Side-chain changes in a minibinder against a Spirochaetota PBP domain-containing protein

The target is a PBP domain-containing protein from a Spirochaetota bacterium.

Target sequence: MKTIITLLALSLMAPLAAQETDIALIVNKAIAVEKISAQDVRDIFTAKKRSWDDSTAVKIVIQSKNLPSFFEKFLGMSDSSFKKLWLKLTLEGKAKAPTDLTSDTEVLKYVAENSGAIGYVKAAALTDAVKRVSVTE

Starting binder sequence: SNMTPEEQREALQEDIRELTSVLAQYIEKLANTSDGEDKRDYTQNIGDAKEQLVIAKTQLAAL

A model of the two together, with the target as the first chain:
């Protein structure tokens, strides 16, 4: 009797991908970073920090359509404010626009294949091809 | 710390003016390049600027 109730509870606790409640920040495995401050995340994604400590260029990948909640949660910016900032930066020739991809699979491939790459995916989609970094406050 | 409605309207109107200028400049850049990567990038930037214009105009109309 008790085992049936436990199995039902476990099936109801399985997260649905559509909830987007847990986003993982990921980097190329060659980047010697395990933890990154919330301020550094903002500085990276707004082009204020454009190199890693070893001078490797930061390569930003985003999922503006698939994971729009990233901008508010990690950057404190609306999607529109982020895109407007980058349209101006790229027009002025100050930085290369982030690569904008449409799936976790595409982002995982990009980050695995590009040194200096940083992006994000749903935590449920993580693979060993990339390295997850912790955000510190 | 939040903007007043008048400040919000003025900010959106300025955003629309700026995005219109950005769009025109990317259209000019696209017309003046023969580089395939630049053509792809400027075409994407044009699409993104148009999308942001729709968003800003919709937000302004909702005020």
């Amino acid at each position: 009797m008790k085992t049936i109730i436990t199995l039902l509870a476990l099936s109801l606790m399985a997260p649905l991908a559509a909830q987007e409640t847990d986003i993982a920040l990921i980097v190329n495995k060659a980047i010697a970073v395990e933890k990154i401050s919330a301020q550094d995340v903002r500085d990276i994604f707004t082009a204020k920090k454009r190199s890693w400590d070893d001078s490797t260029a930061v390569k930003i990948v985003i999922q503006s359509k698939n994971l729009p909640s990233f901008f508010e949660k990690f950057l404190g910016m609306s999607d529109s404010s982020f895109k407007k900032l980058w349209l101006k930066l790229t027009l002025e020739g100050k930085a290369k626009a982030p690569t904008d991809l449409t799936s976790d699979t595409e982002v995982l491939k990009y980050v695995a294949e590009n040194s200096g790459a940083i992006g994000y995916v749903k935590a449920a989609a993580l693979t060993d091809a990339v390295k997850r970094v912790s955000v510190t406050e | 710390s939040n903007m007043t409605p008048e400040e919000q309207r003025e900010a959106l109107q300025e955003d629309i003016r700026e995005l219109t200028s950005v769009l025109a400049q990317y259209i000019e850049k696209l017309a003046n390049t023969s580089d395939g990567e630049d053509k792809r990038d400027y075409t994407q930037n044009i699409g993104d600027a148009k999308e942001q214009l729709v968003i800003a105009k919709t937000q302004l109309a909702a005020l």

All structures and binding effects here are computed, so however plausible they look, none is a measurement.

The first trial is N45->L in the binder's second helix, where the asparagine only grazes target L87 and T90. Predicted affinity rises sharply, and this becomes the baseline. Leucine packs against target L87, T90 and A97, probably supplying the nonpolar surface this patch suits. Elsewhere, binder V22 reaches target L87, binder Q44 hydrogen-bonds to the target's P98 backbone, and binder D48 pairs with target K83, while binder Y26 loses a hydrogen bond to target T90.

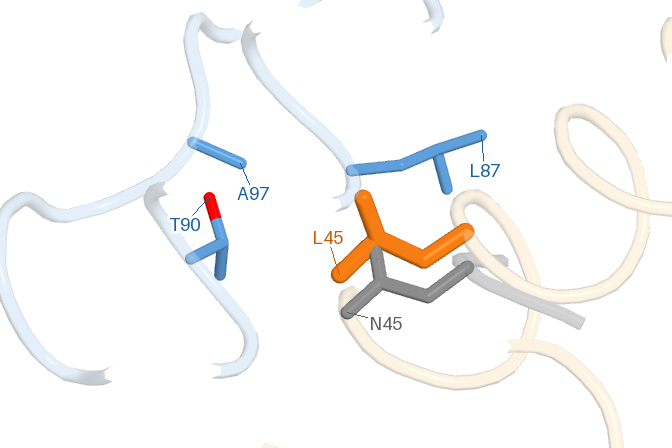
Binder N45->L beside target L87, T90 and A97, with the old side chain gray, the new one orange and target residues blue. Dashes in these pictures mark polar contacts in a single prediction; the text goes by what most predictions agree on, which may be fewer bonds.

Next, L45->F replaces that leucine, which sits against target L87, T90 and A97. The design ranks far worse, so leucine stays. Phenylalanine keeps target L87 and A97 but loses T90, and the salt bridges from binder E37 and D41 to target K96 disappear. The bulky ring may force the helix to sit differently.

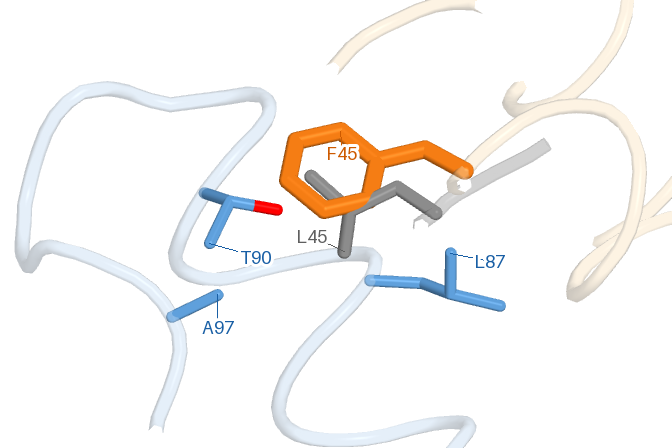
Binder L45->F with target L87, T90 and A97.

A49->W changes a binder alanine one turn along, which touches target L87. The change is predicted to be very damaging and is dropped. The model cannot place the binder reliably, leaving no contacts to interpret, but tryptophan plausibly has no room here.

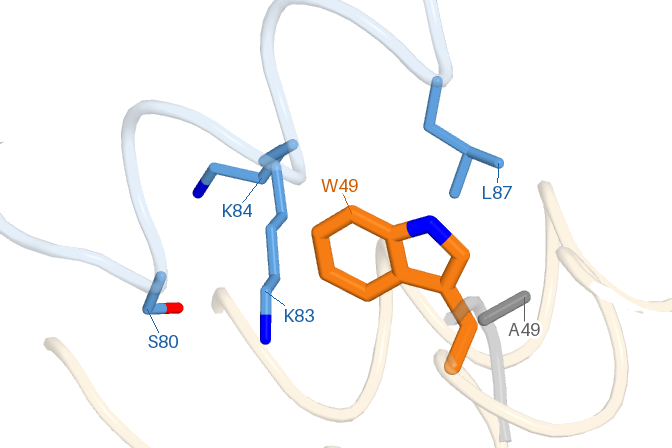
Binder A49->W with target S80, K83, K84 and L87.

In the binder's first helix, D15->E lengthens a residue that forms a salt bridge with target K84. This ranks better and joins the baseline. The bridge persists, binder Q44 gains a hydrogen bond to the target's D100 backbone, and binder L19 loses contact with target K84. These contacts offer no clear explanation; glutamate's greater preference for helices may contribute.

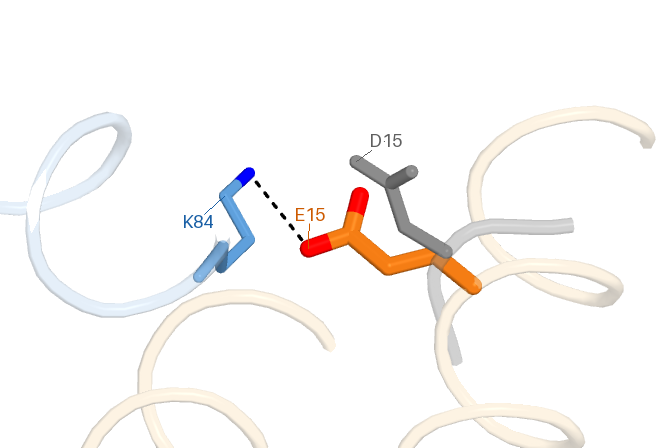
Binder D15->E with target K84.

Q25->R and I55->K come together. Binder Q25, in the first helix, rests on target L91, while I55, in the second, has no lasting target contact. Predicted affinity falls, and neither is kept. Arginine still touches target L91, and lysine adds a salt bridge to target D79 and a hydrogen bond to S80. Binder Q44 loses its bond to the target's D100 backbone, but neither change can be singled out as the cause.

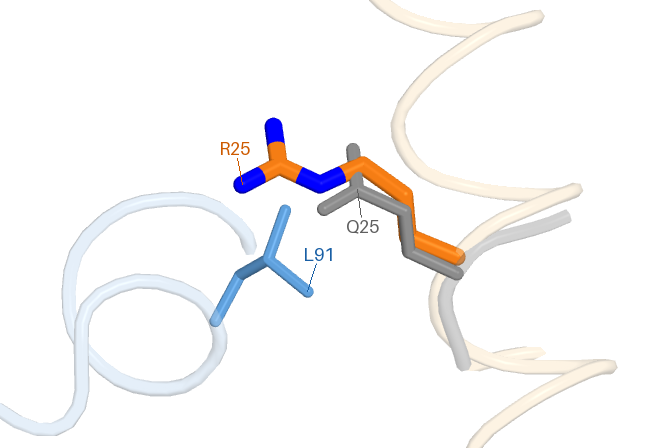
Binder Q25->R with target L91.

D48->H replaces a second-helix aspartate that lies against target K83 and near the like charge of target D100. The ranking hardly moves, and the baseline stays. Histidine touches both residues and hydrogen-bonds to D100, so relieving the repulsion is apparently not enough.

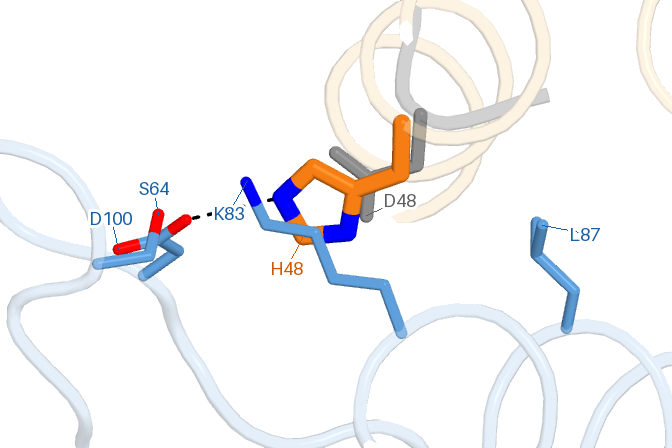
Binder D48->H with target S64, K83, L87 and D100.

The next trial pairs D41->M with D48->W in the second helix. Binder D41 forms a salt bridge with target K96, and D48 sits by target K83 and D100. The pair is predicted to strengthen binding, and both enter the baseline. Methionine lies across target T90, K96 and A97. Tryptophan contacts target I62, K83, L87 and D100, with a hydrogen bond to D100. Binder D38 also takes over from E37 in pairing with target K96. Burying more surface is a likely reason, though neither change is tested alone.

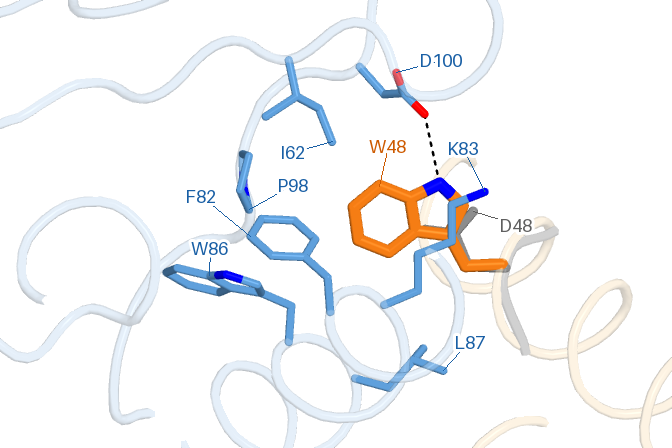
Binder D48->W with nearby target residues, including I62, K83, L87 and D100.

Y26->F removes the hydroxyl from a first-helix tyrosine that touches target L87, T90 and L91 and hydrogen-bonds to the backbone of both leucines. It is predicted to be tolerated, without gain, and is not kept. The ring retains its packing, while those hydrogen bonds go, as do the contacts of binder K29 with target L91 and binder W48 with target L87. The ring seems to matter more than the hydroxyl.

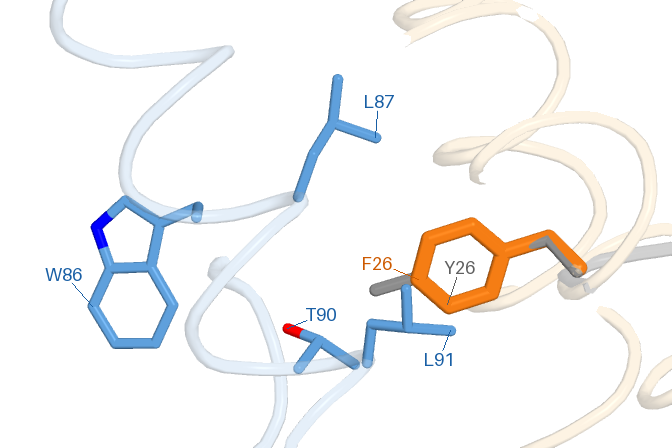
Binder Y26->F with target W86, L87, T90 and L91.

K29->F changes a first-helix lysine that leans on target L91. Predicted affinity is about level, so lysine remains. Phenylalanine touches the same leucine while binder V22 loses contact with it, perhaps an even trade.

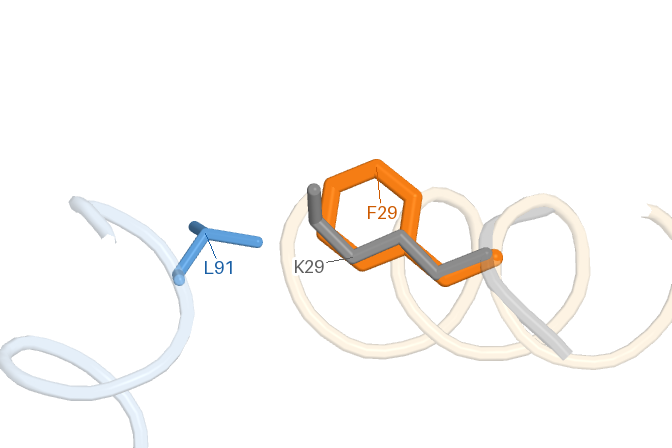
Binder K29->F with target L91.

Q25->Y puts a ring at another binder position touching target L91. The design ranks alongside the baseline and is set aside. Tyrosine keeps the contact, but binder K29 comes away from that leucine. Extra bulk here may simply redistribute the packing.

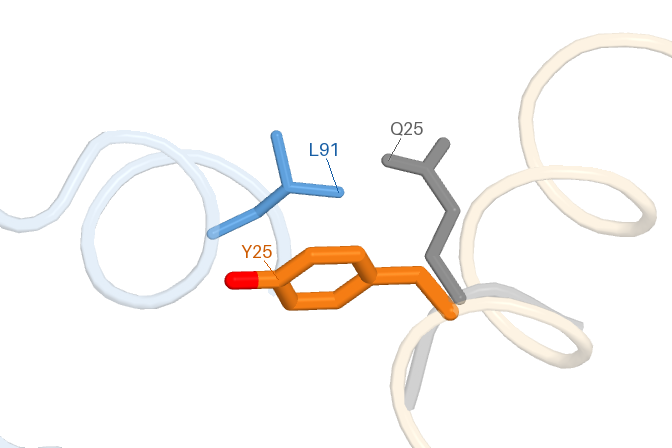
Binder Q25->Y with target L91.

P5->I is then combined with Y26->F. Binder P5, early in the first helix, has no stable target contact, while Y26 sits against target L87, T90 and L91. By the model, the design is about as likely to bind, and neither change is adopted. Isoleucine finds no steady partner. Phenylalanine again packs without the backbone hydrogen bonds, and binder W48 loses target L87. This too suggests that the hydroxyl is dispensable.

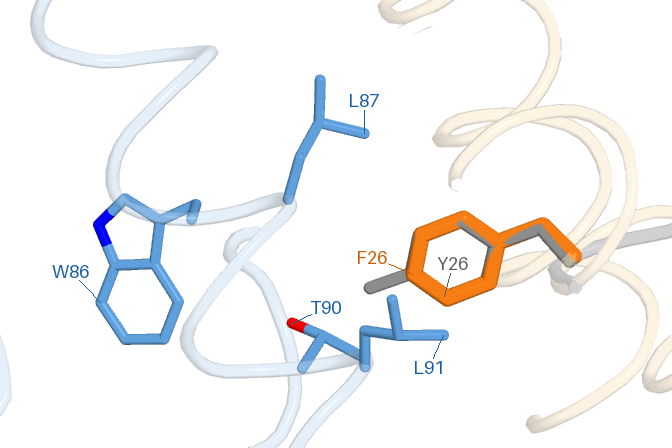
Binder Y26->F, from the paired trial, with target W86, L87, T90 and L91.

D38->M and Q44->L replace two polar residues in the second helix. Binder D38 pairs with target K96, and Q44 touches target D100 and hydrogen-bonds to the backbone of P98 and D100. Predicted affinity holds roughly steady, leaving the baseline in place. Methionine only brushes target K96, leucine keeps just the packing on target D100, and binder W48 loses its hydrogen bond. These polar links may be worth little, since water competes for them.

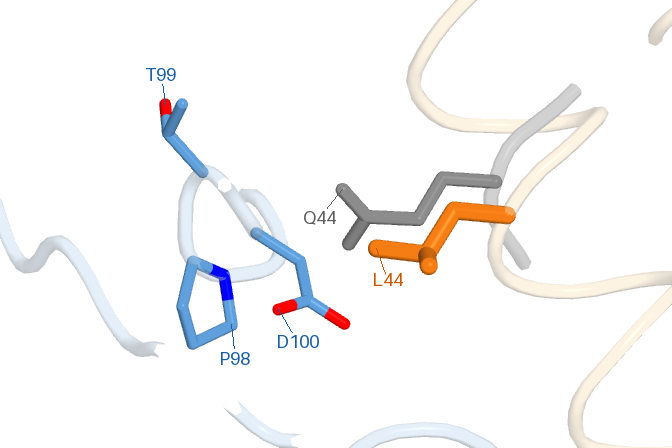
Binder Q44->L with target P98, T99 and D100.

Q44->L appears again, now with Q52->E. Binder Q44 bonds to the target backbone at P98 and D100, while Q52, further along the helix, touches target S80 and K84 and hydrogen-bonds to S80. The pair ranks about the same and is not retained. Leucine still touches target D100, and glutamate preserves the glutamine's contacts but sits near the like charge of target D79. Binder D38 loses its salt bridge and W48 its hydrogen bond, again suggesting that these polar contacts are optional.

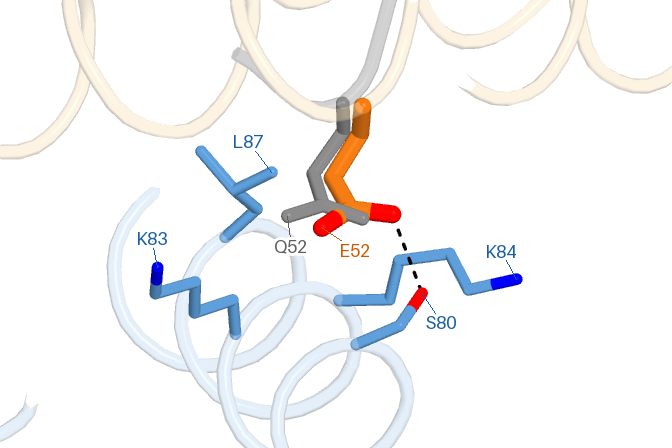
Binder Q52->E with target S80, K83, K84 and L87.

A49->P replaces the binder alanine facing target L87. This is predicted to weaken binding greatly, so alanine stays. Proline still touches that leucine, but binder Q52 loses both its packing and its hydrogen bond with target S80. Proline lacks the backbone NH that a helix uses for hydrogen bonding, so it probably distorts this stretch.

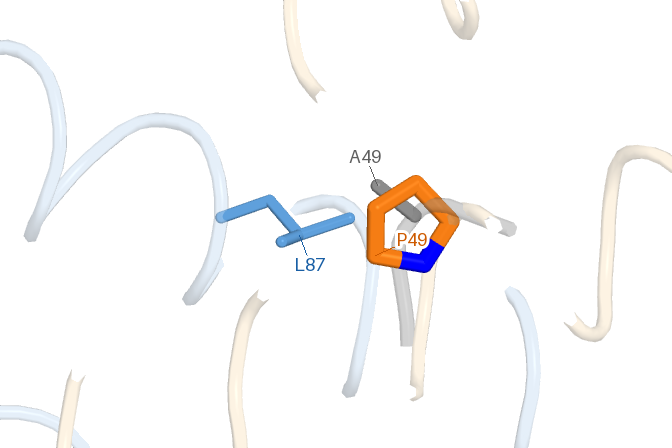
Binder A49->P with target L87.

E15->A trims the binder glutamate paired with target K84. The change is predicted to be neutral, and glutamate remains. Alanine makes no lasting target contact, so the salt bridge looks unnecessary. Both alanine and glutamate favor helices more than aspartate does, which could explain this result and the earlier gain.

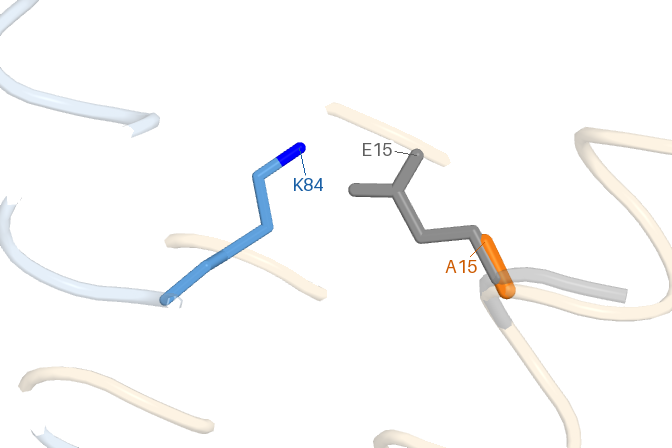
Binder E15->A with target K84.

L19->M and K29->L alter the first helix, where binder L19 just grazes target L87 and K29 rests on target L91. The ranking is essentially unchanged, and neither is carried forward. Methionine packs against target L87, while the new leucine hardly reaches L91. The effects may cancel, or both may be small.

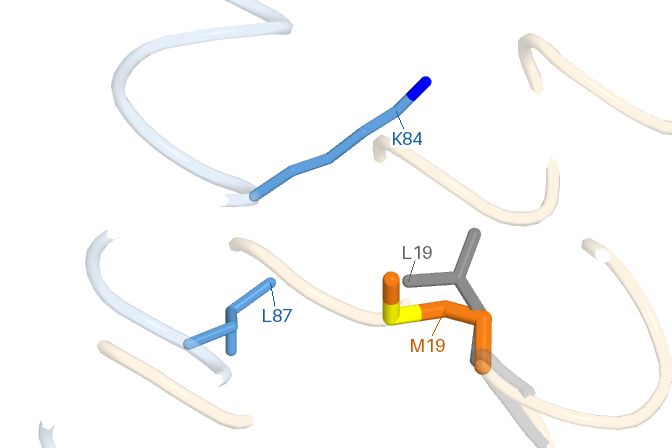
Binder L19->M with target K84 and L87.

E15->Y and A49->I change the binder's partners for target K84 and L87, respectively. By the model, this design is far less likely to bind, and it is discarded. No dependable bound structure emerges. Crowding by the branched isoleucine would fit the other results at position 49, but the tyrosine could also contribute.

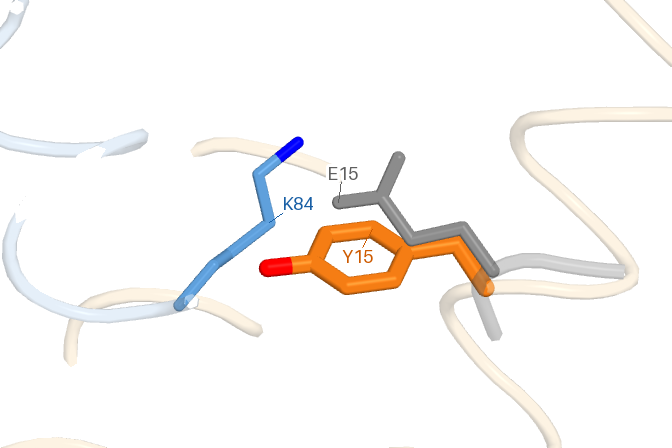
Binder E15->Y with target K84.

The best design overall carries D15->E, D41->M, N45->L and D48->W. It ranks far better than the start, and its interface is predicted with confidence.

Final binder sequence: SNMTPEEQREALQEEIRELTSVLAQYIEKLANTSDGEDKRMYTQLIGWAKEQLVIAKTQLAAL

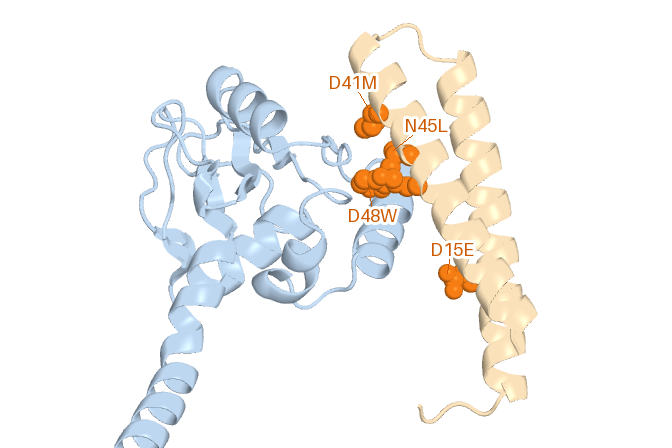
The final complex, with the target pale blue, the binder pale orange and side chains that differ from the start as orange spheres.

For this target, the predictions favor well-fitted nonpolar packing around its L87, T90, L91 and A97. On the binder's second helix, that means leucine at 45, in preference to asparagine or phenylalanine, and a small, helix-friendly alanine at 49. Methionine at 41 and tryptophan at 48 are favored as a pair, extending the packing to target K96, I62 and D100. On the first helix, V22 and an aromatic ring at 26 cover the target's two leucines, with tyrosine and phenylalanine about equal. Glutamate or alanine suits position 15.

The predictions disfavor bulk or proline at binder position 49, phenylalanine at 45, and arginine at 25 combined with lysine at 55. Rings at 25 or 29 bring no predicted benefit, and individual salt bridges and hydrogen bonds appear to count for less than the fit of the central side chains.